# Fitting an antibody to a bacterial DUF7718 domain

How does an antibody grip a surface where charged and oily side chains lie side by side? Covering hydrophobic groups is usually favorable, but taking water from a neighboring charge is costly unless a polar partner replaces it. That is the problem posed by our target, a bacterial DUF7718 domain-containing protein, possibly shown as just one domain. All structures and binding effects here come from computer prediction, not from experiment.

Target: MRTVEFRRLLDDENALRVRFGLESGQVVEFVVQLECIFENRWVAVIRYDTAHGFAHCDRLHPYEPTLKTRIETRNYNEALTVALNDLGTHWQDYRNRYERWLNQR

Starting antibody Fv: VH: QVHLVQSGSELKKPGASVKVSCKASGYDLTFTKMKWVRQAPGQGLEWMGWISFPNGKPAYAQGFTGRFVFSLDTSVDTAFLEISSLKTEDTGIYYCATHQQIEVENPSGQFKVGEVWGRGTLVTVSS VL: QSVLTQPPSASGTPGQSVNISCSGSSSKIRKRAVYWYQQLPGTAPKLLIYRNSNRPSGVPDRFSGSKSDTSASLAISGLRSEDEADYYCATYDHSKNQYLFGGGTKLTVL

Co-folded model of the target and the binder:
């Protein structure tokens, strides 16, 4: 298995963490995670991964349990593409939602 | 290296329009946004807003929601600022800027952050 | 009041140190990252400090930032004539998509 891993800034305080494994040109596992700075600390806000043998999206919350949602695609290559597009396009909304939750206490 | 190249200075009359360009080179814009900043003569920096490359959607600061339009041409990696119905108080230097990831040796470690700025476009509005 | 307040000017002699303050309400400073920009005469701004105290590559360690609940400070040690510039603090509010810039401080090196 060949692993590709990198982090990419969305702006000064927000980043994507990306890791995926390849076998014969096929994605066999991945993690795509939105990380945001709150009070000078990096905090995971939402994550797509394959940790349990299927693609899923974890909605992280500062005070409530993680909500897991299965991602239905033909394969992990397509699931990885969905994850990158969703987080690359909507990360500001996800950050703002998490910040509102943080500020409820 | 990464550069932001802005269009040349403009001299306009009140009521005209202007379109400033900001071309990115040596940079992957897939997940980034372009900031716009104004500086009137003898004044400080004033943030105008940004435009997001992934979805083409602008966000404008208060006071810039009317005559100011951000747009993109992703085929040439260029952001645009258009100002309509120019007023003399629109005179100033208009900068584009974007953030830059400089050093990431450890994916679980800390980013080093930078910013790339265009050299600015002087827009002069006088009758 | 949503203004970040900086002294309009500061001065020092070569080799000495200077601090430039940036003050505001607790909601503007305590919970938001503070950024510092240097603008040399006739040039674009340059990011000097990000997220309170971090330096981008190429910024010497004689520039340092610090923050408290209602103020931030840029310290410049070992002053050089090339440090003569305008210095701006800024914060960013992601929920409102809004930067807030300080009014700027003109540093003179005598």

Antibody residues carry H: for the heavy chain or L: for the light chain, while target residues have no prefix. Numbering runs sequentially along each chain.

The site includes a strand from Glu5 to Asp11, an acidic loop bearing Asp12 and Glu13, and a helical face from Leu84 to Glu99. Each variant is made from the best design so far and compared with it.

## The acidic loop and the helix

Q: What happens with L:H94Y, in CDR-L3?

A: The mutation is expected to enhance affinity, and it is kept. Histidine hydrogen-bonds to Glu13, lies against Arg95 and bonds to Gln92 through its backbone. Tyrosine trades the Glu13 bond for bonds to Asp11 and Asn14, extends its packing to Asp11, Glu13, Trp91 and Gln92, and adds a backbone bond to Asn96. Its longer, hydroxyl-tipped ring seems suited to spanning helix and loop. Meanwhile, H:Lys33 leaves Asp11 for Gln92, and H:Glu103 settles against Phe6 and Arg8.

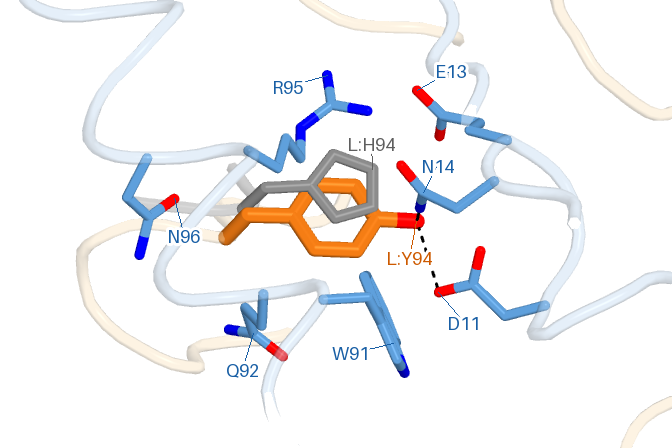
L:H94Y, with the old side chain in gray, the new one in orange, and target residues including Asp11, Asn14 and Trp91 in blue. Here and below, any dashes link polar atoms that lie close in one sampled model; the text counts only contacts that most of the models share.

Q: What about L:Y35F, which removes a hydroxyl in CDR-L1?

A: This is expected to hurt, so tyrosine stays. Phenylalanine still rests on Asp12 but loses both the hydrogen bond and the packing with Glu13. The hydroxyl probably gives that carboxylate a partner that a bare ring cannot supply.

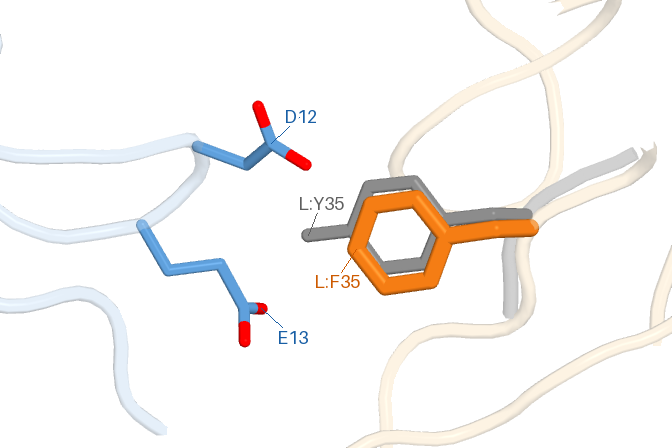
L:Y35F beside Asp12 and Glu13.

## CDR-H3 and the strand

Q: Does adding a negative charge with H:Q101E matter?

A: Little change in affinity is expected, and the mutation is dropped. Both side chains only graze Arg8 and Leu9, so the acid finds no salt bridge. Some contacts lapse elsewhere, including the bridge from H:Glu103 to Arg8, with no evident net cost.

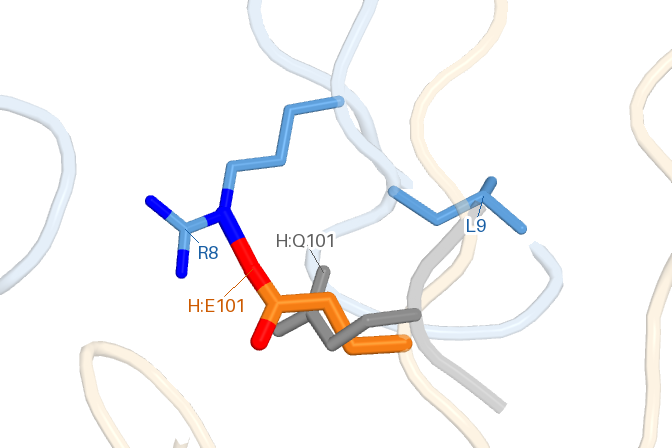
H:Q101E near Arg8 and Leu9.

Q: And shortening an acid, with H:E105D?

A: This variant is also predicted to be neutral and is set aside. Glutamate only brushes Glu5 and Phe6, and aspartate makes no lasting contact. H:Gln101 engages Leu9 while H:Glu103 releases Phe6 and Arg8, changes that may offset each other.

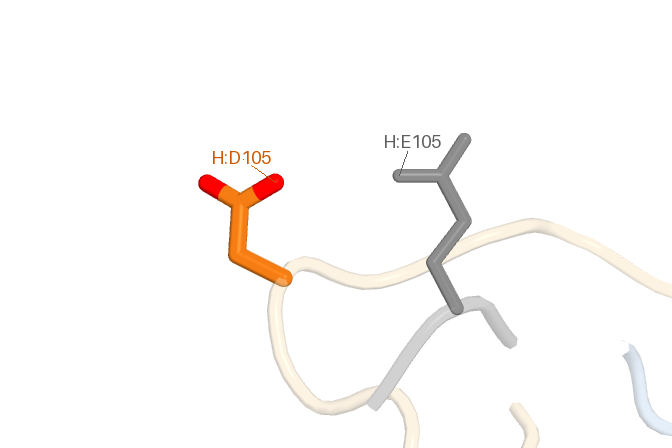
H:E105D, with the old binder overlaid on the new pose and no target residue close enough to draw.

Q: What does H:V104E do?

A: It is expected to help, and it joins the best design so far. Valine and glutamate make the same backbone-to-backbone hydrogen bond with Arg7, and no salt bridge appears, so this residue's own contacts do not explain the gain. The loop may sit differently: H:Ile102 now packs against Leu9, and H:Pro107 exchanges its backbone bond to Arg17 for contact with Phe6 and Arg7.

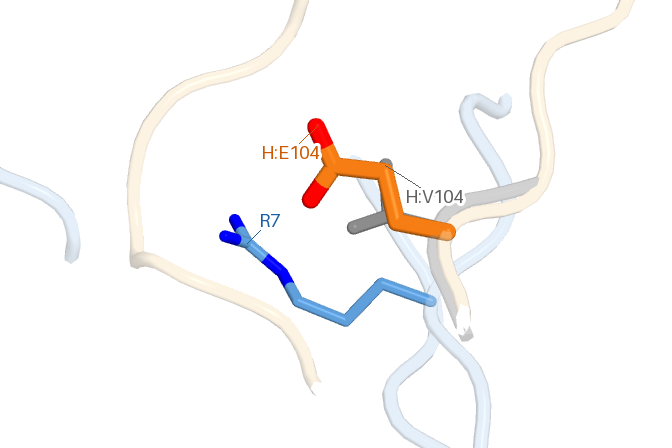
H:V104E next to Arg7.

Q: How does H:F111L, from aromatic to aliphatic, fare?

A: Leucine is expected to enhance affinity and is carried forward. Phenylalanine touches Arg7, Arg8, Leu9, Ala15 and Trp42, whereas leucine keeps only Arg7, Leu9 and Trp42. H:Pro107 also swings back from Phe6 and Arg7 to its Arg17 bond. A smaller hydrophobic group may fit this patch more comfortably, even though it touches less of the target.

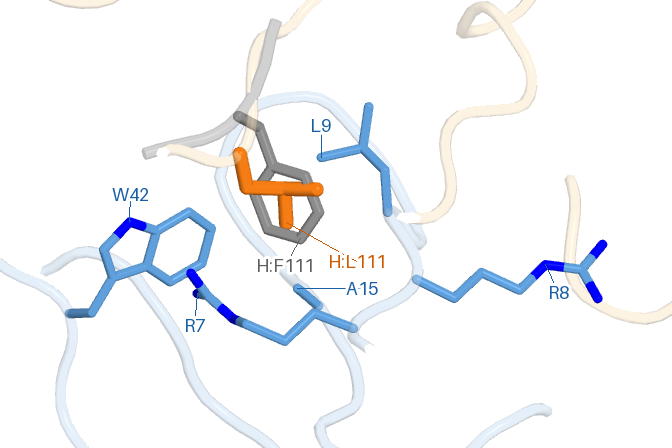
H:F111L among Arg7, Arg8, Leu9, Ala15 and Trp42.

## Across strand, loop and helix

Q: What follows from combining H:F31I, H:E104D, H:L111R and L:Y94F?

A: The combination is expected to reduce affinity sharply and is discarded. The variant cannot be placed reliably on the target, so we can reason only from the old contacts. H:Phe31 covers Leu10, Leu84, Asn85 and Gly88, which isoleucine may fill less well. Arginine at H:111 would bring positive charge to Arg7 and a hydrophobic patch, and phenylalanine at L:94 has no hydroxyl for Asp11 or Asn14. Aspartate could in principle keep the backbone bond at H:104. No single mutation can be blamed.

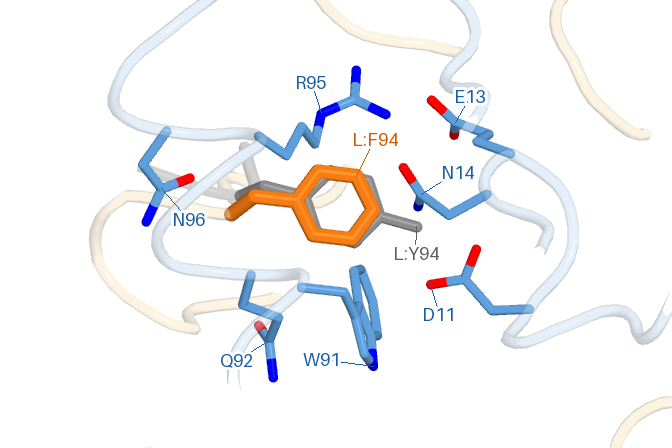
L:Y94F with Asp11, Asn14, Trp91 and neighboring target residues.

Q: And H:F31L, H:Q101L, H:P107N and L:Y94D together?

A: These are expected to hurt badly and are not kept. Again no trustworthy arrangement emerges. The variant removes the rings at H:31 and L:94, and aspartate would add negative charge near Asp11 and Glu13. It also replaces H:Pro107, which contacts Glu5 and Arg17, and the marginally involved H:Gln101. Lost packing and repulsion are plausible causes, but we cannot separate them.

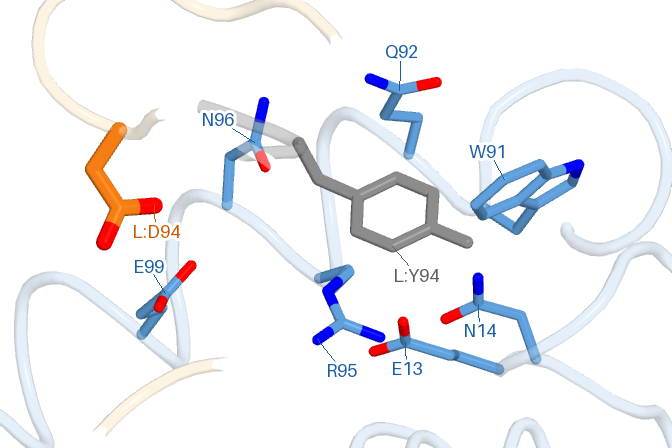
L:Y94D, with the variant overlaid on the earlier design's pose, near Glu13, Trp91 and Arg95.

Q: What does H:P107L do by itself?

A: It is expected to leave affinity about where it is, so proline remains for now. Leucine keeps the packing on Glu5 and adds Arg7, but the backbone bond to Arg17 goes, as does the contact of H:Lys33 with Trp91. It looks like an even trade.

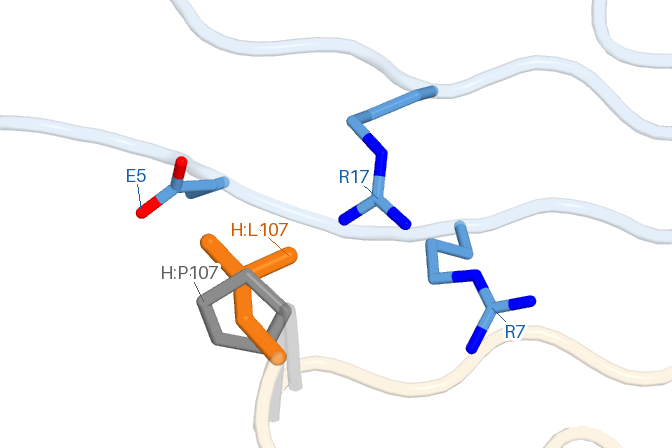
H:P107L with Glu5, Arg7 and Arg17.

## Around the acidic loop

Q: What comes of pairing H:T32Q with L:A33L?

A: The pair is expected to help, and both are retained. Neither residue at H:32 holds a stable contact. At L:33, alanine hardly reaches Glu13, while leucine packs against it and Ile37. L:Arg51 loses its packing on Glu13, and H:Lys35 gains a salt bridge to Asp11. Filling space beside Ile37 is a plausible explanation, although neither mutation is tested alone.

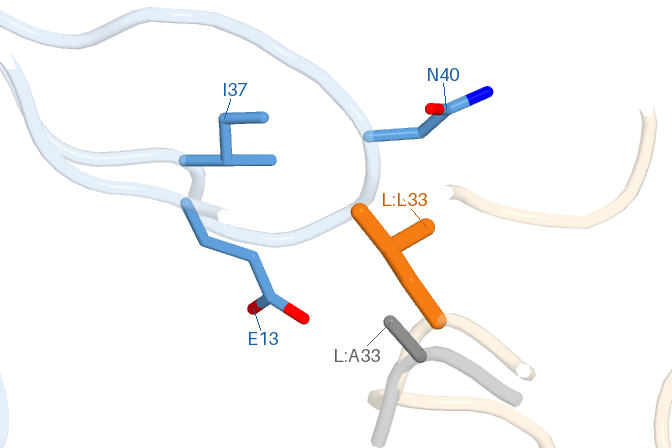
L:A33L with Glu13, Ile37 and Asn40.

Q: What is the effect of H:H99L, at the base of CDR-H3?

A: No real difference is predicted, and histidine stays. Both residues lie against Leu9, and leucine also touches Asp11. However, the bridge from H:Lys35 to Asp11 disappears, along with packing by H:Phe31 on Arg8 and H:Ile102 on Leu9. Those losses may cancel any benefit.

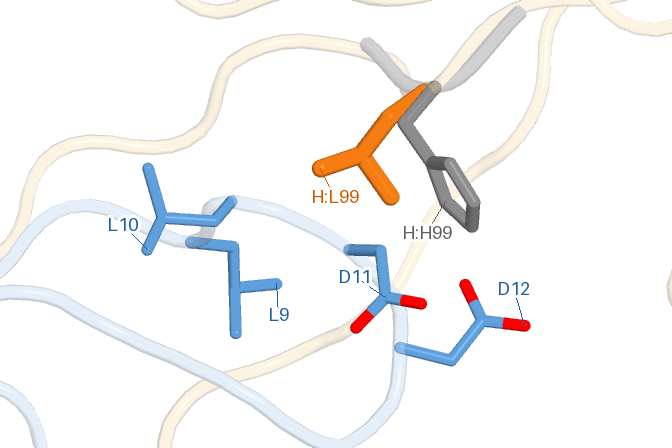
H:H99L beside Leu9, Leu10, Asp11 and Asp12.

Q: What happens when L:Y94R introduces a positive charge?

A: A large reduction in affinity is expected, and the variant is rejected. Arginine might seem a natural partner for the acidic loop, but in the model it lies against Arg95, a like charge. Tyrosine's hydrogen bonds and its packing on Trp91 vanish, and H:Lys33 and H:Lys35 lose their bonds to Gln92 and Asp11. A new bridge from H:Asp28 to Arg8 does not make up for this. Both repulsion and the missing ring probably contribute.

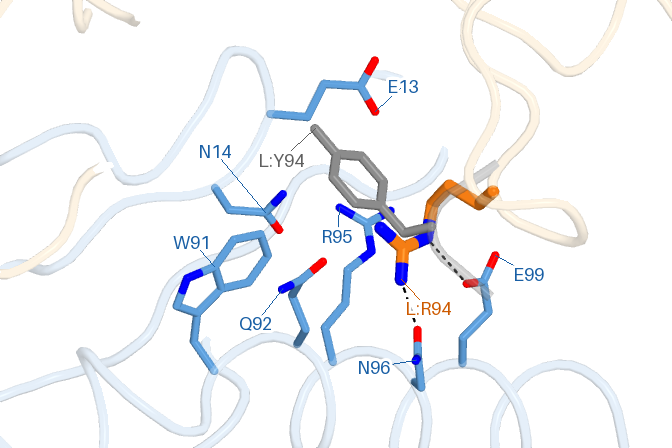
L:Y94R with Glu13, Trp91, Arg95 and nearby target residues.

## The CDR-H3 tip and CDR-L3

Q: How do H:E104T and H:E105Y fare as a pair?

A: They are expected neither to help nor to hurt, and both are left behind. Threonine preserves the backbone bond to Arg7, tyrosine turns a glancing contact with Phe6 into packing, and L:Lys31 gains a bridge to Glu39. The contacts do not show why these additions bring no gain.

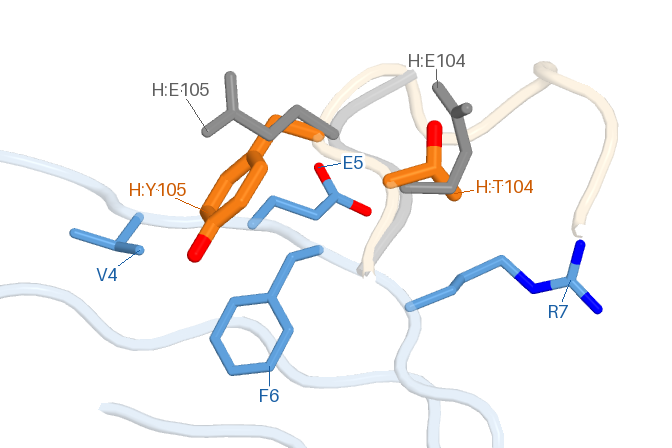
H:E104T and H:E105Y along Val4, Glu5, Phe6 and Arg7.

Q: What about H:K33R, H:E103I, H:P107L and L:Y92I in one variant?

A: Together they are expected to enhance affinity, and all enter the best design so far. Arginine keeps lysine's contacts with Trp91 and Gln92. H:Ile103 gives up the salt bridge to Arg8 but still packs there and on Phe6. H:Leu107 loses the Arg17 bond and covers Glu5, Phe6 and Arg7. L:Ile92 rests on Asp12, whereas tyrosine only skimmed Gln92.

Nearby, H:Lys35 gains a bridge to Asp12, L:Tyr99 bonds to Asp11, and L:Leu33 reaches Asn40. Hydrophobic cover on the strand and better pairing of the acids may both matter. The credit belongs to the set, especially as H:P107L alone was neutral earlier.

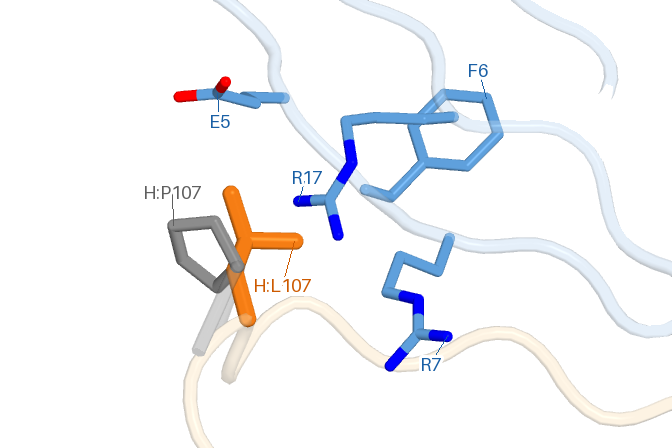
H:P107L with Glu5, Phe6, Arg7 and Arg17.

Q: Where does L:Y94P lead?

A: Proline is expected to reduce affinity, so it is not adopted. It retains the backbone bond to Gln92 and the packing on Arg95 but no longer reaches Asp11, Glu13, Asn14 or Trp91. H:Lys35 and L:Tyr99 also let go of Asp11, although L:Asn97 picks it up and L:Ser95 bonds to Asn96. The smaller loss than with arginine may reflect the absence of a charge beside Arg95.

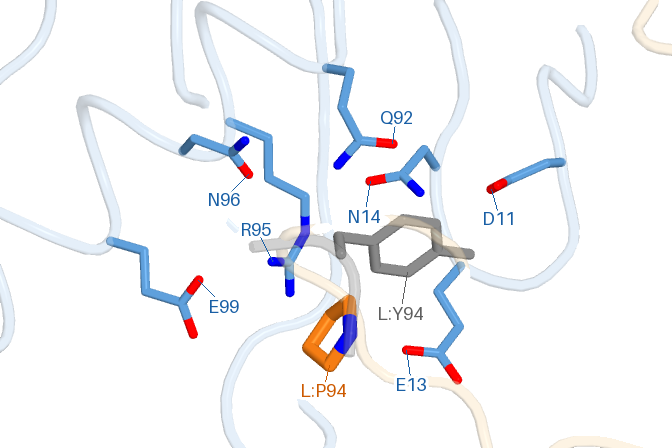
L:Y94P with Asp11, Asn14, Gln92, Arg95 and their neighbors.

Q: What results from H:L107F with L:S95N?

A: Predicted affinity holds roughly steady, and neither is kept. Phenylalanine adds Arg17 to leucine's contacts. Asparagine packs on Asn96 and hydrogen-bonds to Glu99, both of which serine scarcely meets. These contacts may gain little more than they cost in displaced water.

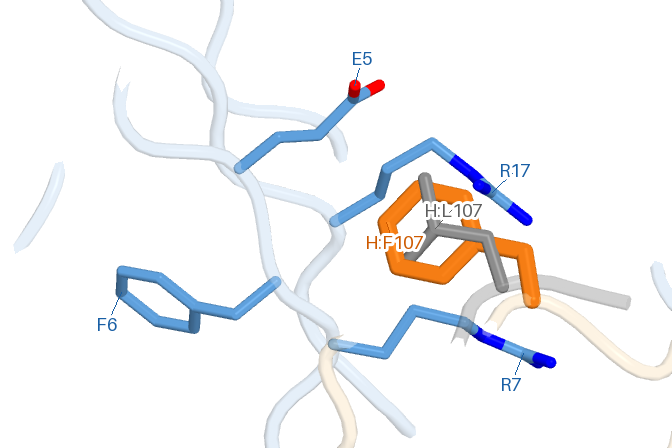
H:L107F with Glu5, Phe6, Arg7 and Arg17.

Q: What if H:R33Q and L:Y99R shift an arginine between chains?

A: The expected effect is negligible, and the best design so far stands. Glutamine largely gives up the contacts with Trp91 and Gln92, while L:Arg99 replaces tyrosine's hydrogen bonds to Asp11 and Asp12 with salt bridges. A loss at the helix may balance a gain at the loop, or both changes may be minor.

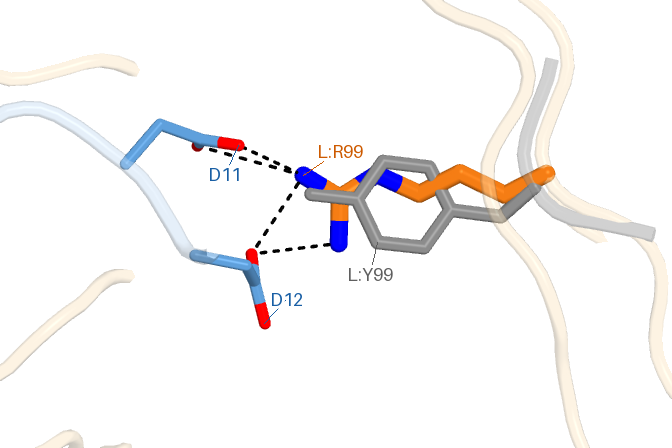
L:Y99R facing Asp11 and Asp12.

## The whole interface

The best design overall carries H:T32Q, H:K33R, H:E103I, H:V104E, H:P107L, H:F111L, L:A33L, L:Y92I and L:H94Y. It is expected to bind far better than the starting antibody, and its interface is modelled with confidence.

Final Fv: VH: QVHLVQSGSELKKPGASVKVSCKASGYDLTFQRMKWVRQAPGQGLEWMGWISFPNGKPAYAQGFTGRFVFSLDTSVDTAFLEISSLKTEDTGIYYCATHQQIIEENLSGQLKVGEVWGRGTLVTVSS VL: QSVLTQPPSASGTPGQSVNISCSGSSSKIRKRLVYWYQQLPGTAPKLLIYRNSNRPSGVPDRFSGSKSDTSASLAISGLRSEDEADYYCATIDYSKNQYLFGGGTKLTVL

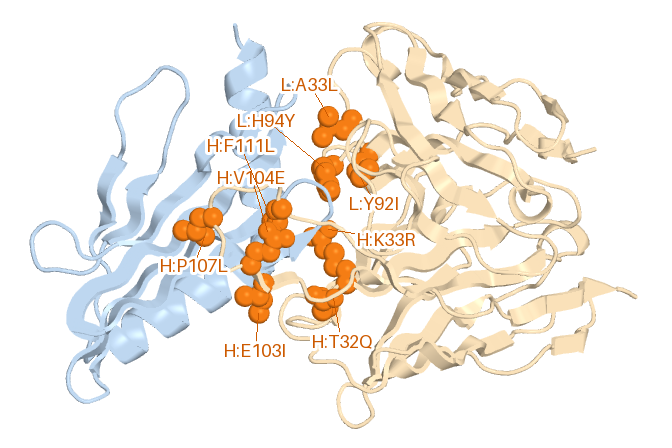
The final complex, with the target in pale blue, the binder in pale orange and the side chains that differ from the start as orange spheres.

So what does this target want? Between loop and helix, the predictions favor tyrosine at L:94, packing against Trp91 and Arg95 while bonding to Asp11 and Asn14. Histidine, proline and especially arginine fare worse. Around the acids they favor hydrogen-bond donors, most clearly the hydroxyl of L:Tyr35, with H:Lys35 and L:Tyr99 also partnering Asp11 and Asp12.

Along the strand, the favored design pairs the backbones of H:Ile102 and H:Glu104 with Leu9 and Arg7, and prefers leucine to phenylalanine at H:111. H:Phe31 supplies hydrophobic cover at the helix, as do H:Ile103 and H:Leu107 at Phe6 and L:Leu33 at Ile37, though their separate contributions are unresolved.

The predictions argue against placing positive charge beside Arg95, removing the hydroxyl that meets Glu13, or replacing several well-packed residues at once. They also give little reward for extra contacts made by H:105, H:107 or L:95.